# Antibody Fv mutants against an Agrobacterium RelE/ParE family toxin

The target was a type II toxin-antitoxin system RelE/ParE family toxin from Agrobacterium.

Target sequence: MKLRKPFWTTAAREDLFDDHIYIAVENPAAADRFVFDLEAKVRAFAERGLTGVRRDELGRGLRSFTYQKRIVVFQATEEELIVLRILHGHQDLSAIDFKQEEN

Starting Fv, numbered sequentially along each chain: VH: QVQLVQSGAEVKKPGASVKVSCKASGYNFTSSILHWVRQAPGQGLEWMGYIKPSKGITNYHQNFKDRVTMTRDTSISTAYMELSRLRSDDTAVYYCARLNRLSTNNENSDPWGQGTTVTVSS VL: DIVMSQSPSSLSASVGDRVTITCKSSQSPSFSPVLGNRLAWYQQKPGKSPKLLIYWASVRQSGVPDRFSGSGSGTDFTLTISSLQPEDFATYYCQQMGLMTTFGQGTKLEIK

Computed backbone of the complex, before any changes:
Amino acid sequence: MKLRKPFWTTAAREDLFDDHIYIAVENPAAADRFVFDLEAKVRAFAERGLTGVRRDELGRGLRSFTYQKRIVVFQATEEELIVLRILHGHQDLSAIDFKQEEN
Amino acid sequence: QVQLVQSGAEVKKPGASVKVSCKASGYNFTSSILHWVRQAPGQGLEWMGYIKPSKGITNYHQNFKDRVTMTRDTSISTAYMELSRLRSDDTAVYYCARLNRLSTNNENSDPWGQGTTVTVSS
Amino acid sequence: DIVMSQSPSSLSASVGDRVTITCKSSQSPSFSPVLGNRLAWYQQKPGKSPKLLIYWASVRQSGVPDRFSGSGSGTDFTLTISSLQPEDFATYYCQQMGLMTTFGQGTKLEIK
Repeated sequence: MKLRKPFWTTAAREDLFDDHIYIAVENPAAADRFVFDLEAKVRAFAERGLTGVRRDELGRGLRSFTYQKRIVVFQATEEELIVLRILHGHQDLSAIDFKQEEN
Repeated sequence: QVQLVQSGAEVKKPGASVKVSCKASGYNFTSSILHWVRQAPGQGLEWMGYIKPSKGITNYHQNFKDRVTMTRDTSISTAYMELSRLRSDDTAVYYCARLNRLSTNNENSDPWGQGTTVTVSS
Repeated sequence: DIVMSQSPSSLSASVGDRVTITCKSSQSPSFSPVLGNRLAWYQQKPGKSPKLLIYWASVRQSGVPDRFSGSGSGTDFTLTISSLQPEDFATYYCQQMGLMTTFGQGTKLEIK
């Protein structure tokens, strides 16, 4: 297994924030749990060297896994699991910009 | 380039409604939350709420929730804010803004519309 | 609602001065290690829309001069202008983004 560190792009961090806000309208405690649980899942996925499902139709080298009706789209390097987006189901995948914003 | 262009100034009487438009360009309109913020003459910025354009999901500040309606038309990349039962203290400049802290490059400023002056007077 | 309190409400300073503006939130705008602090600073000149200076408490927006810096954590945040320029005459707002978005009441900076 190859041990990786998670790296969250700006777009992915904003997707996660949007999910928190969406849930928090109805249940702030559930929103907090969702965020911490998803962050833990991403970290575990990276550290276990998991590769998920290929998503080359979305962009070269892209991969995904699902969590609670979300699709976590990522790219894996030798050292990092790069979270690009967190999306709802299969909606709007073709309209989504997966370009990584580095900084 | 990312732009938000708003409709022109409005003069209204108390009790009327106003609907301000905000046309987005240069980015995927359905991928970002769009906020509405107003500023009365000589006063600070007051957040009114937001709309998530993909599904039209809204979240309104308590002070406006019974008078404001935020909508969008995704086919023309345009958001709308309608404020009803206008009062003289609703006189303000109304802004749409993408308060999206996502950008880490020069292409993504945190764009604000140019503002729409709404004057409510009898 | 999270209340954002800015201090001072206004100030006058000379070109070249170092200026600090503080912002206190009624509760932390931080949610998690990944989400960080959702605290921003805006500059607004008369008749213009606000302009983003600082986001995530301390990250300078692209194109913003180096003399602007943000710092702070928890509930206490500071905007610093290290050497005031004539074009820095403006009103400055802190802003947090959470379930509700809240602006501070503003700090008007006048150049002597």

No experiments stand behind these structures or binding outcomes; all are predictions.

## Mutant 1: VL F to L at position 31

The mutant with F to L at VL position 31 was predicted to bind better than the starting design and became the current lead. In CDR-L1, both F31 and L31 packed against target F17 and H20, but the pose shifted. The smaller leucine may have let the loop settle more comfortably against those rings.

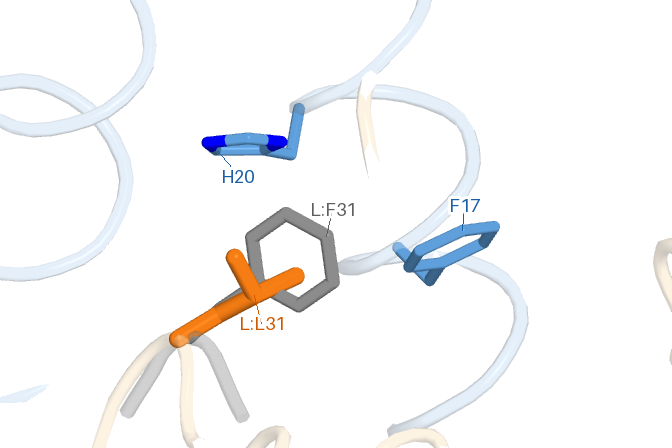
VL F to L at position 31, with the old side chain in gray, the new one in orange, and target F17 and H20 in blue. In every panel, a dashed line is a polar contact in that particular model; some don't hold up in repeat predictions, and the text doesn't count them.

## Mutant 2: VL V to M at position 34

Predicted binding after V to M at VL position 34 was weaker than the current lead's. This CDR-L1 valine had nestled against target W8, L16 and E39. Methionine lost L16, and its backbone hydrogen bond moved from target E39 to R13. The longer chain probably fitted less well, despite a new salt bridge between VH R101 and target D18.

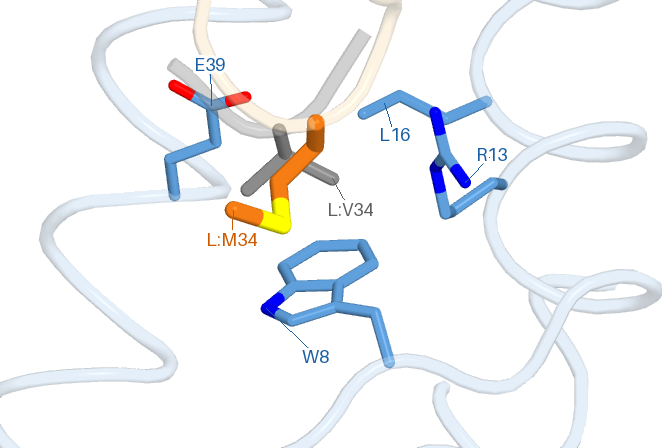
VL V to M at position 34, with target W8, R13, L16 and E39.

## Mutant 3: VL L to F at position 35

With L to F at VL position 35, the current lead remained the better predicted binder. Both side chains reached from CDR-L1 to target L16, F17, H20 and V35. These unchanged partners did not explain the result, though a rigid ring may have suited the largely hydrophobic patch less well.

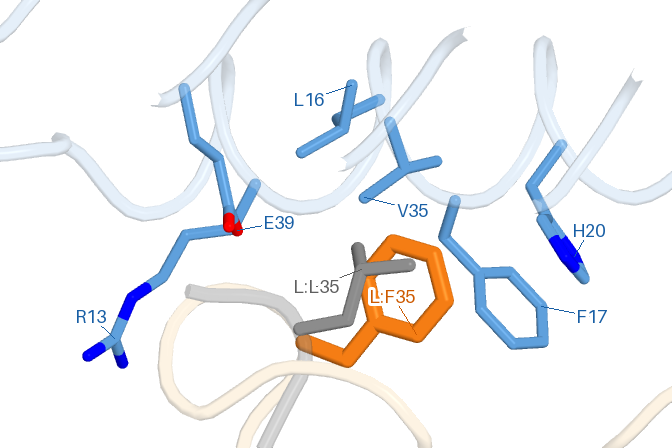
VL L to F at position 35, with target L16, F17, H20 and V35 among its neighbors.

## Mutant 4: VL M to R at position 97

The bottom line on M to R at VL position 97 was poorer predicted binding than the current lead. Methionine in CDR-L3 had rested on target F17, whereas arginine found no lasting partner. Trading hydrophobic packing for a charge with nothing on the target to pair with was the likely cost.

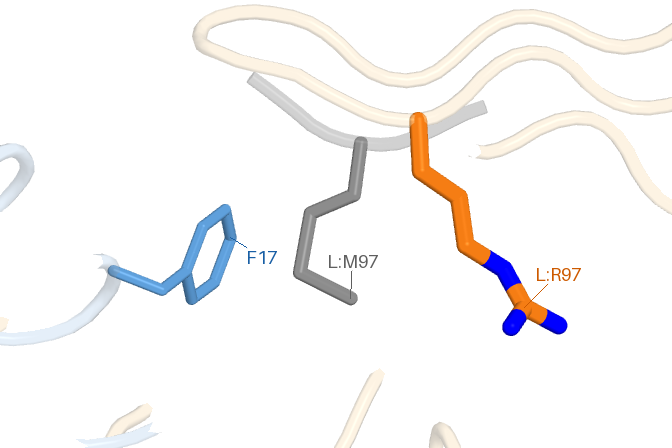
VL M to R at position 97, with target F17.

## Mutant 5: VL V to K at position 34

The binder with V to K at VL position 34 was a weaker predicted hit than the current lead. Lysine still touched target E39 but lost the backbone hydrogen bond to it, along with the packing on target W8 and L16. The pose shifted, and VL L35 left target F17. Lysine also lay near target R43, so charge repulsion may have compounded the lost packing.

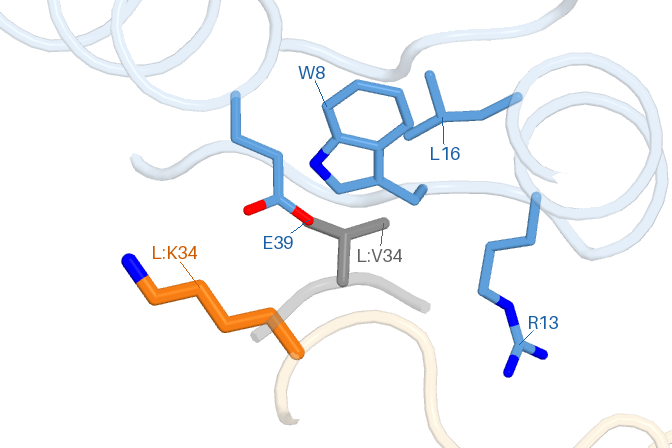
VL V to K at position 34, with target W8, R13, L16 and E39.

## Mutant 6: VL S to W at position 32

S to W at VL position 32 was a predicted setback against the current lead. This CDR-L1 serine had touched target F36 and hydrogen-bonded to E39. Tryptophan bonded to target D32 instead and lay across D32, V35 and F36. Meanwhile, VL L31 lost target F17 and H20, and VL V34 lost its backbone bond to target E39. The bulky ring apparently gained contacts at its neighbors' expense.

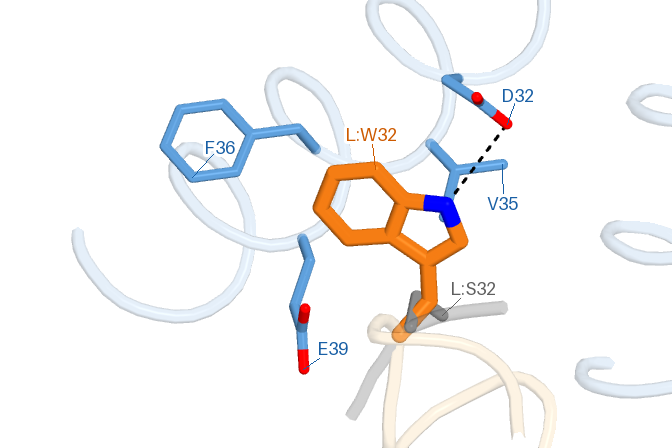
VL S to W at position 32, with target D32, V35, F36 and E39.

## Mutant 7: VH S to G at position 103

In the predictions, the mutant with S to G at VH position 103 performed on par with the current lead, and it was not kept. Serine in CDR-H3 had touched target A11, while glycine held no stable contact. That interaction seemed to contribute little.

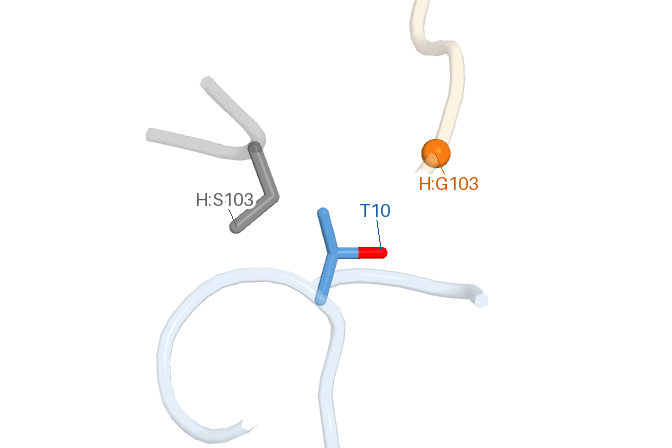
VH S to G at position 103, with target T10 and the old binder overlaid on the new pose.

## Mutant 8: VH N to G at position 100

Computed binding after N to G at VH position 100 was about the same, so the current lead stood. This CDR-H3 position lost its contact with target F17, and VL L31 lost target H20, at no evident cost.

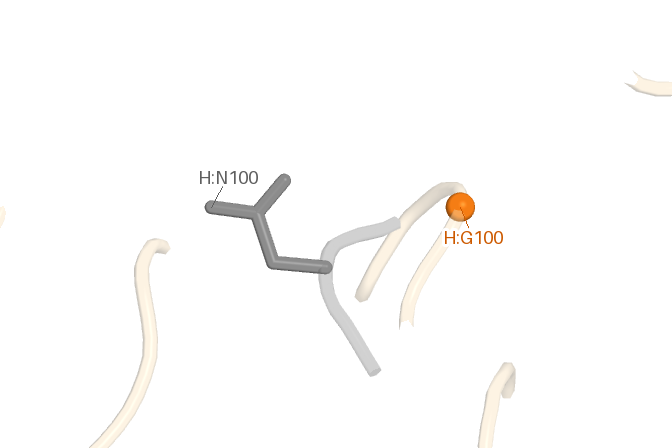
VH N to G at position 100, with the old binder overlaid on the new pose and no target residue near enough to draw.

## Mutant 9: VL R to L at position 38

With R to L at VL position 38, the current lead was far outperformed in predicted binding, and the mutation was carried forward. Arginine in CDR-L1 had formed a salt bridge with target E14 and leaned on F17. Leucine kept only F17. Elsewhere, VH I33 and K52 gained packing against target V25, and VH K55 formed a salt bridge with target E26.

A compact hydrophobic side chain may have been easier to bury beside target F17, while letting VH engage more fully. VL L31 lost target F17 here, as in several weaker mutants, so that loss alone probably did not explain their results.

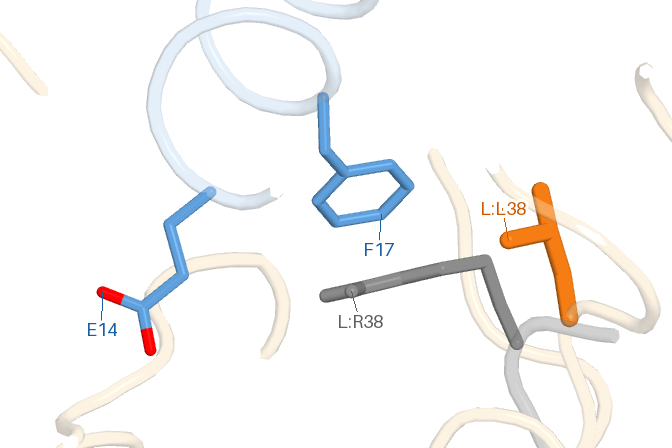
VL R to L at position 38, with target E14 and F17.

## Mutant 10: VH N to G at position 100

On the new lead, the verdict on N to G at VH position 100 was essentially unaffected predicted binding, and it was set aside. Asparagine now packed against target I21, whereas glycine only grazed target F17, D18 and I21. The side chain again appeared dispensable.

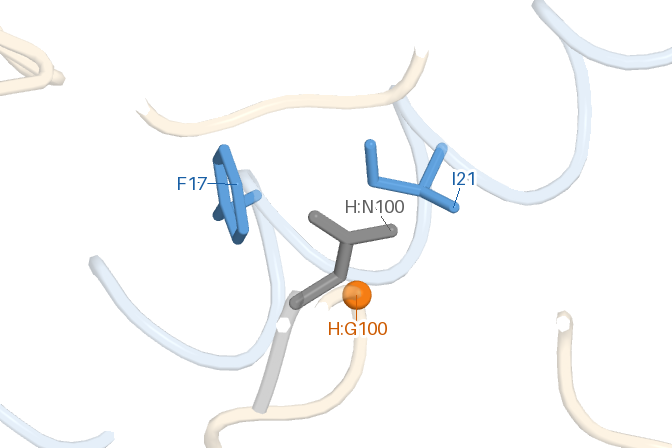
VH N to G at position 100, with target F17 and I21.

## Mutant 11: VL G to E at position 36

The binder with G to E at VL position 36 was a stronger predicted hit and became the current lead. Glycine in CDR-L1 had made no consistent contact, and glutamate merely brushed target R13, while VL L31 regained target F17. Charge attraction or a less flexible loop could have helped, but the sparse contacts left the cause uncertain.

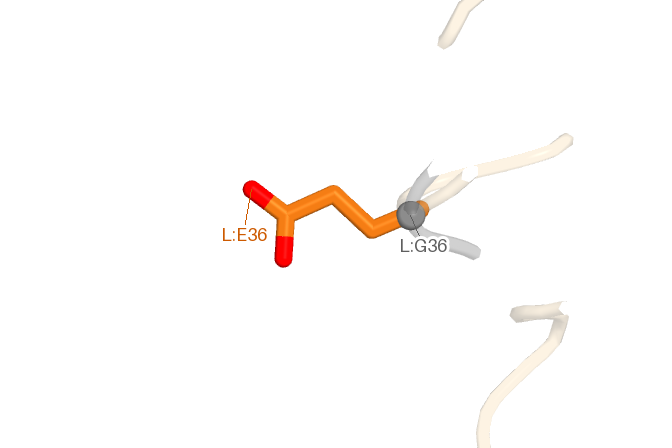
VL G to E at position 36, with no target residue near enough to draw.

## Mutant 12: VL G to V at position 98

G to V at VL position 98 was predicted to be a wash, leaving the current lead in place. Glycine in CDR-L3 had skimmed target F17 and I21, and valine made no persistent contact. The added hydrophobic bulk apparently found nothing to grip.

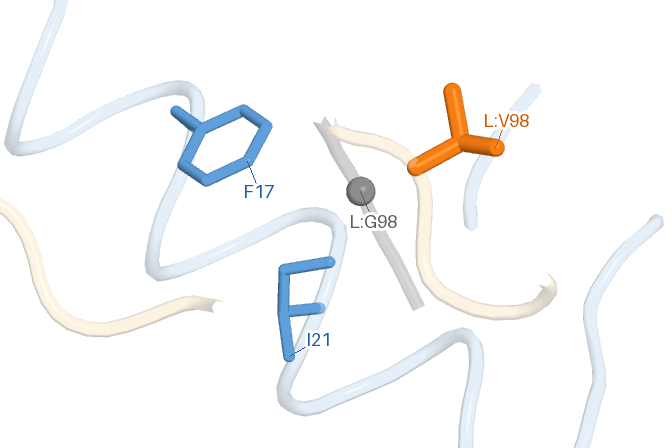
VL G to V at position 98, with target F17 and I21.

## Mutant 13: VH N to R at position 105

The mutant with N to R at VH position 105 was modelled as level with the current lead and was not kept. Asparagine in CDR-H3 had no regular partner, and arginine only just reached target E101. A salt bridge appeared between VH K52 and target E26 without a clear benefit.

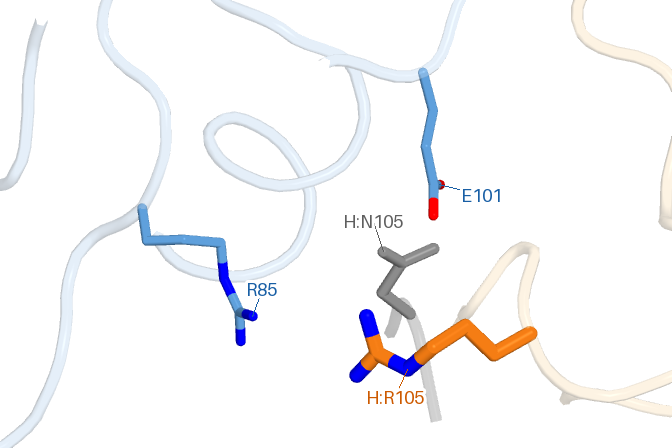
VH N to R at position 105, with target R85 and E101 and the old binder overlaid on the new pose.

## Mutant 14: VH N to H at position 100

Predicted binding after N to H at VH position 100 was about the same, and the current lead stayed. Histidine kept asparagine's contact with target I21 and added F17, while VH R101 gained a salt bridge with target E14. The extra contacts brought no evident advantage.

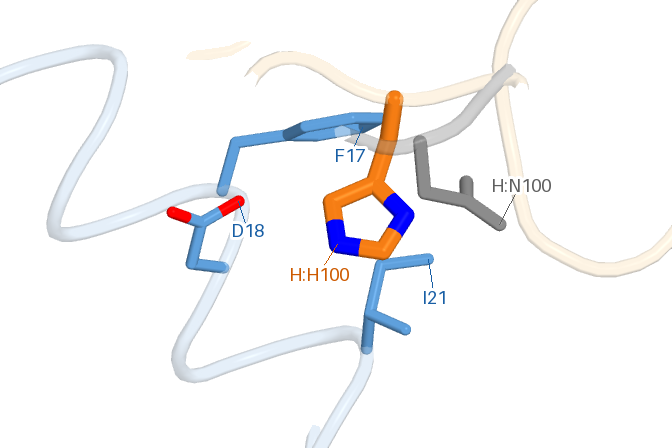
VH N to H at position 100, with target F17, D18 and I21.

## Mutant 15: VH N to G at position 100

With N to G at VH position 100, the current lead was matched in predicted binding but not replaced. Packing against target I21 gave way to faint contact with F17 and D18, and VH S103 gained a hydrogen bond to target D18. The position again looked tolerant.

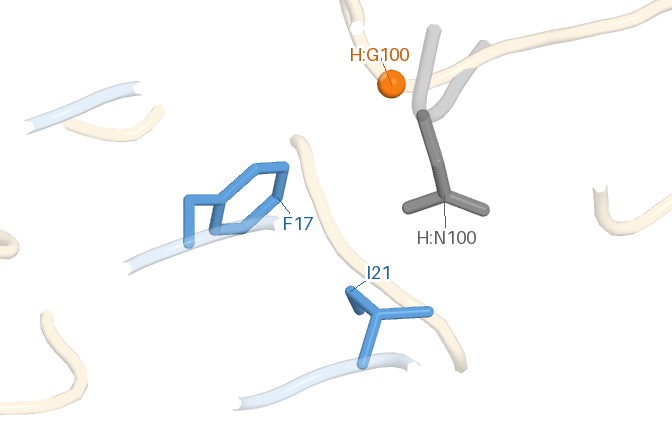
VH N to G at position 100, with target F17 and I21.

## The final lead

The best design carried three VL mutations: F to L at position 31, G to E at position 36 and R to L at position 38. It was predicted to bind far better than the starting Fv, and its interface was modelled with confidence.

Final sequence: VH: QVQLVQSGAEVKKPGASVKVSCKASGYNFTSSILHWVRQAPGQGLEWMGYIKPSKGITNYHQNFKDRVTMTRDTSISTAYMELSRLRSDDTAVYYCARLNRLSTNNENSDPWGQGTTVTVSS VL: DIVMSQSPSSLSASVGDRVTITCKSSQSPSLSPVLENLLAWYQQKPGKSPKLLIYWASVRQSGVPDRFSGSGSGTDFTLTISSLQPEDFATYYCQQMGLMTTFGQGTKLEIK

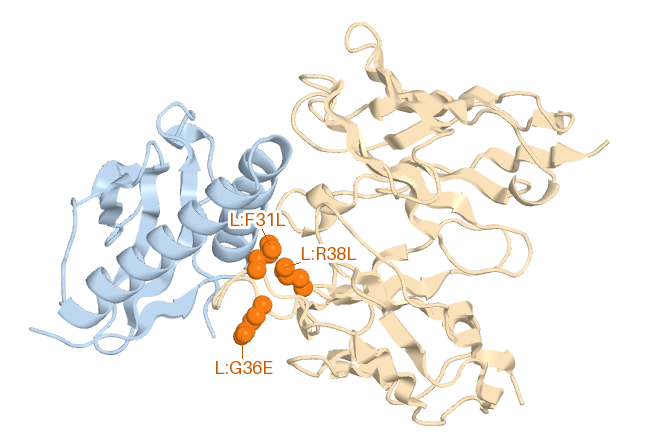
The whole final complex, with the target in pale blue, the binder in pale orange and side chains that differ from the start as orange spheres.

## What this target wants from a binder

The predictions favored moderately sized aliphatic side chains against the helical surface around target F17. In CDR-L1, that meant leucine at VL 31, 35 and 38, with VL V34 against target W8 and L16. Small, polar VL S32 and the VL V34 backbone hydrogen-bonded to target E39. Glutamate was preferred to glycine at VL 36, and methionine to arginine at VL 97.

Unmutated positions completed the modelled interface, so their preferences went untested. VL Y55 and W56 covered target T10, R13, E14 and F17. VL L99 and VH I33, K52 and I57 gathered around target V25. VH K55 and R101 paired with target E26 and D18, respectively.

The predictions disfavored the aromatic rings tried at VL 31, 32 and 35, long side chains at VL 34, and arginine at VL 38 or 97, even where it made a salt bridge. Mutations tried at VH 100, 103 and 105 and at VL 98 made little difference. Overall, fit around target F17 appeared to matter more for predicted binding than simply adding contacts.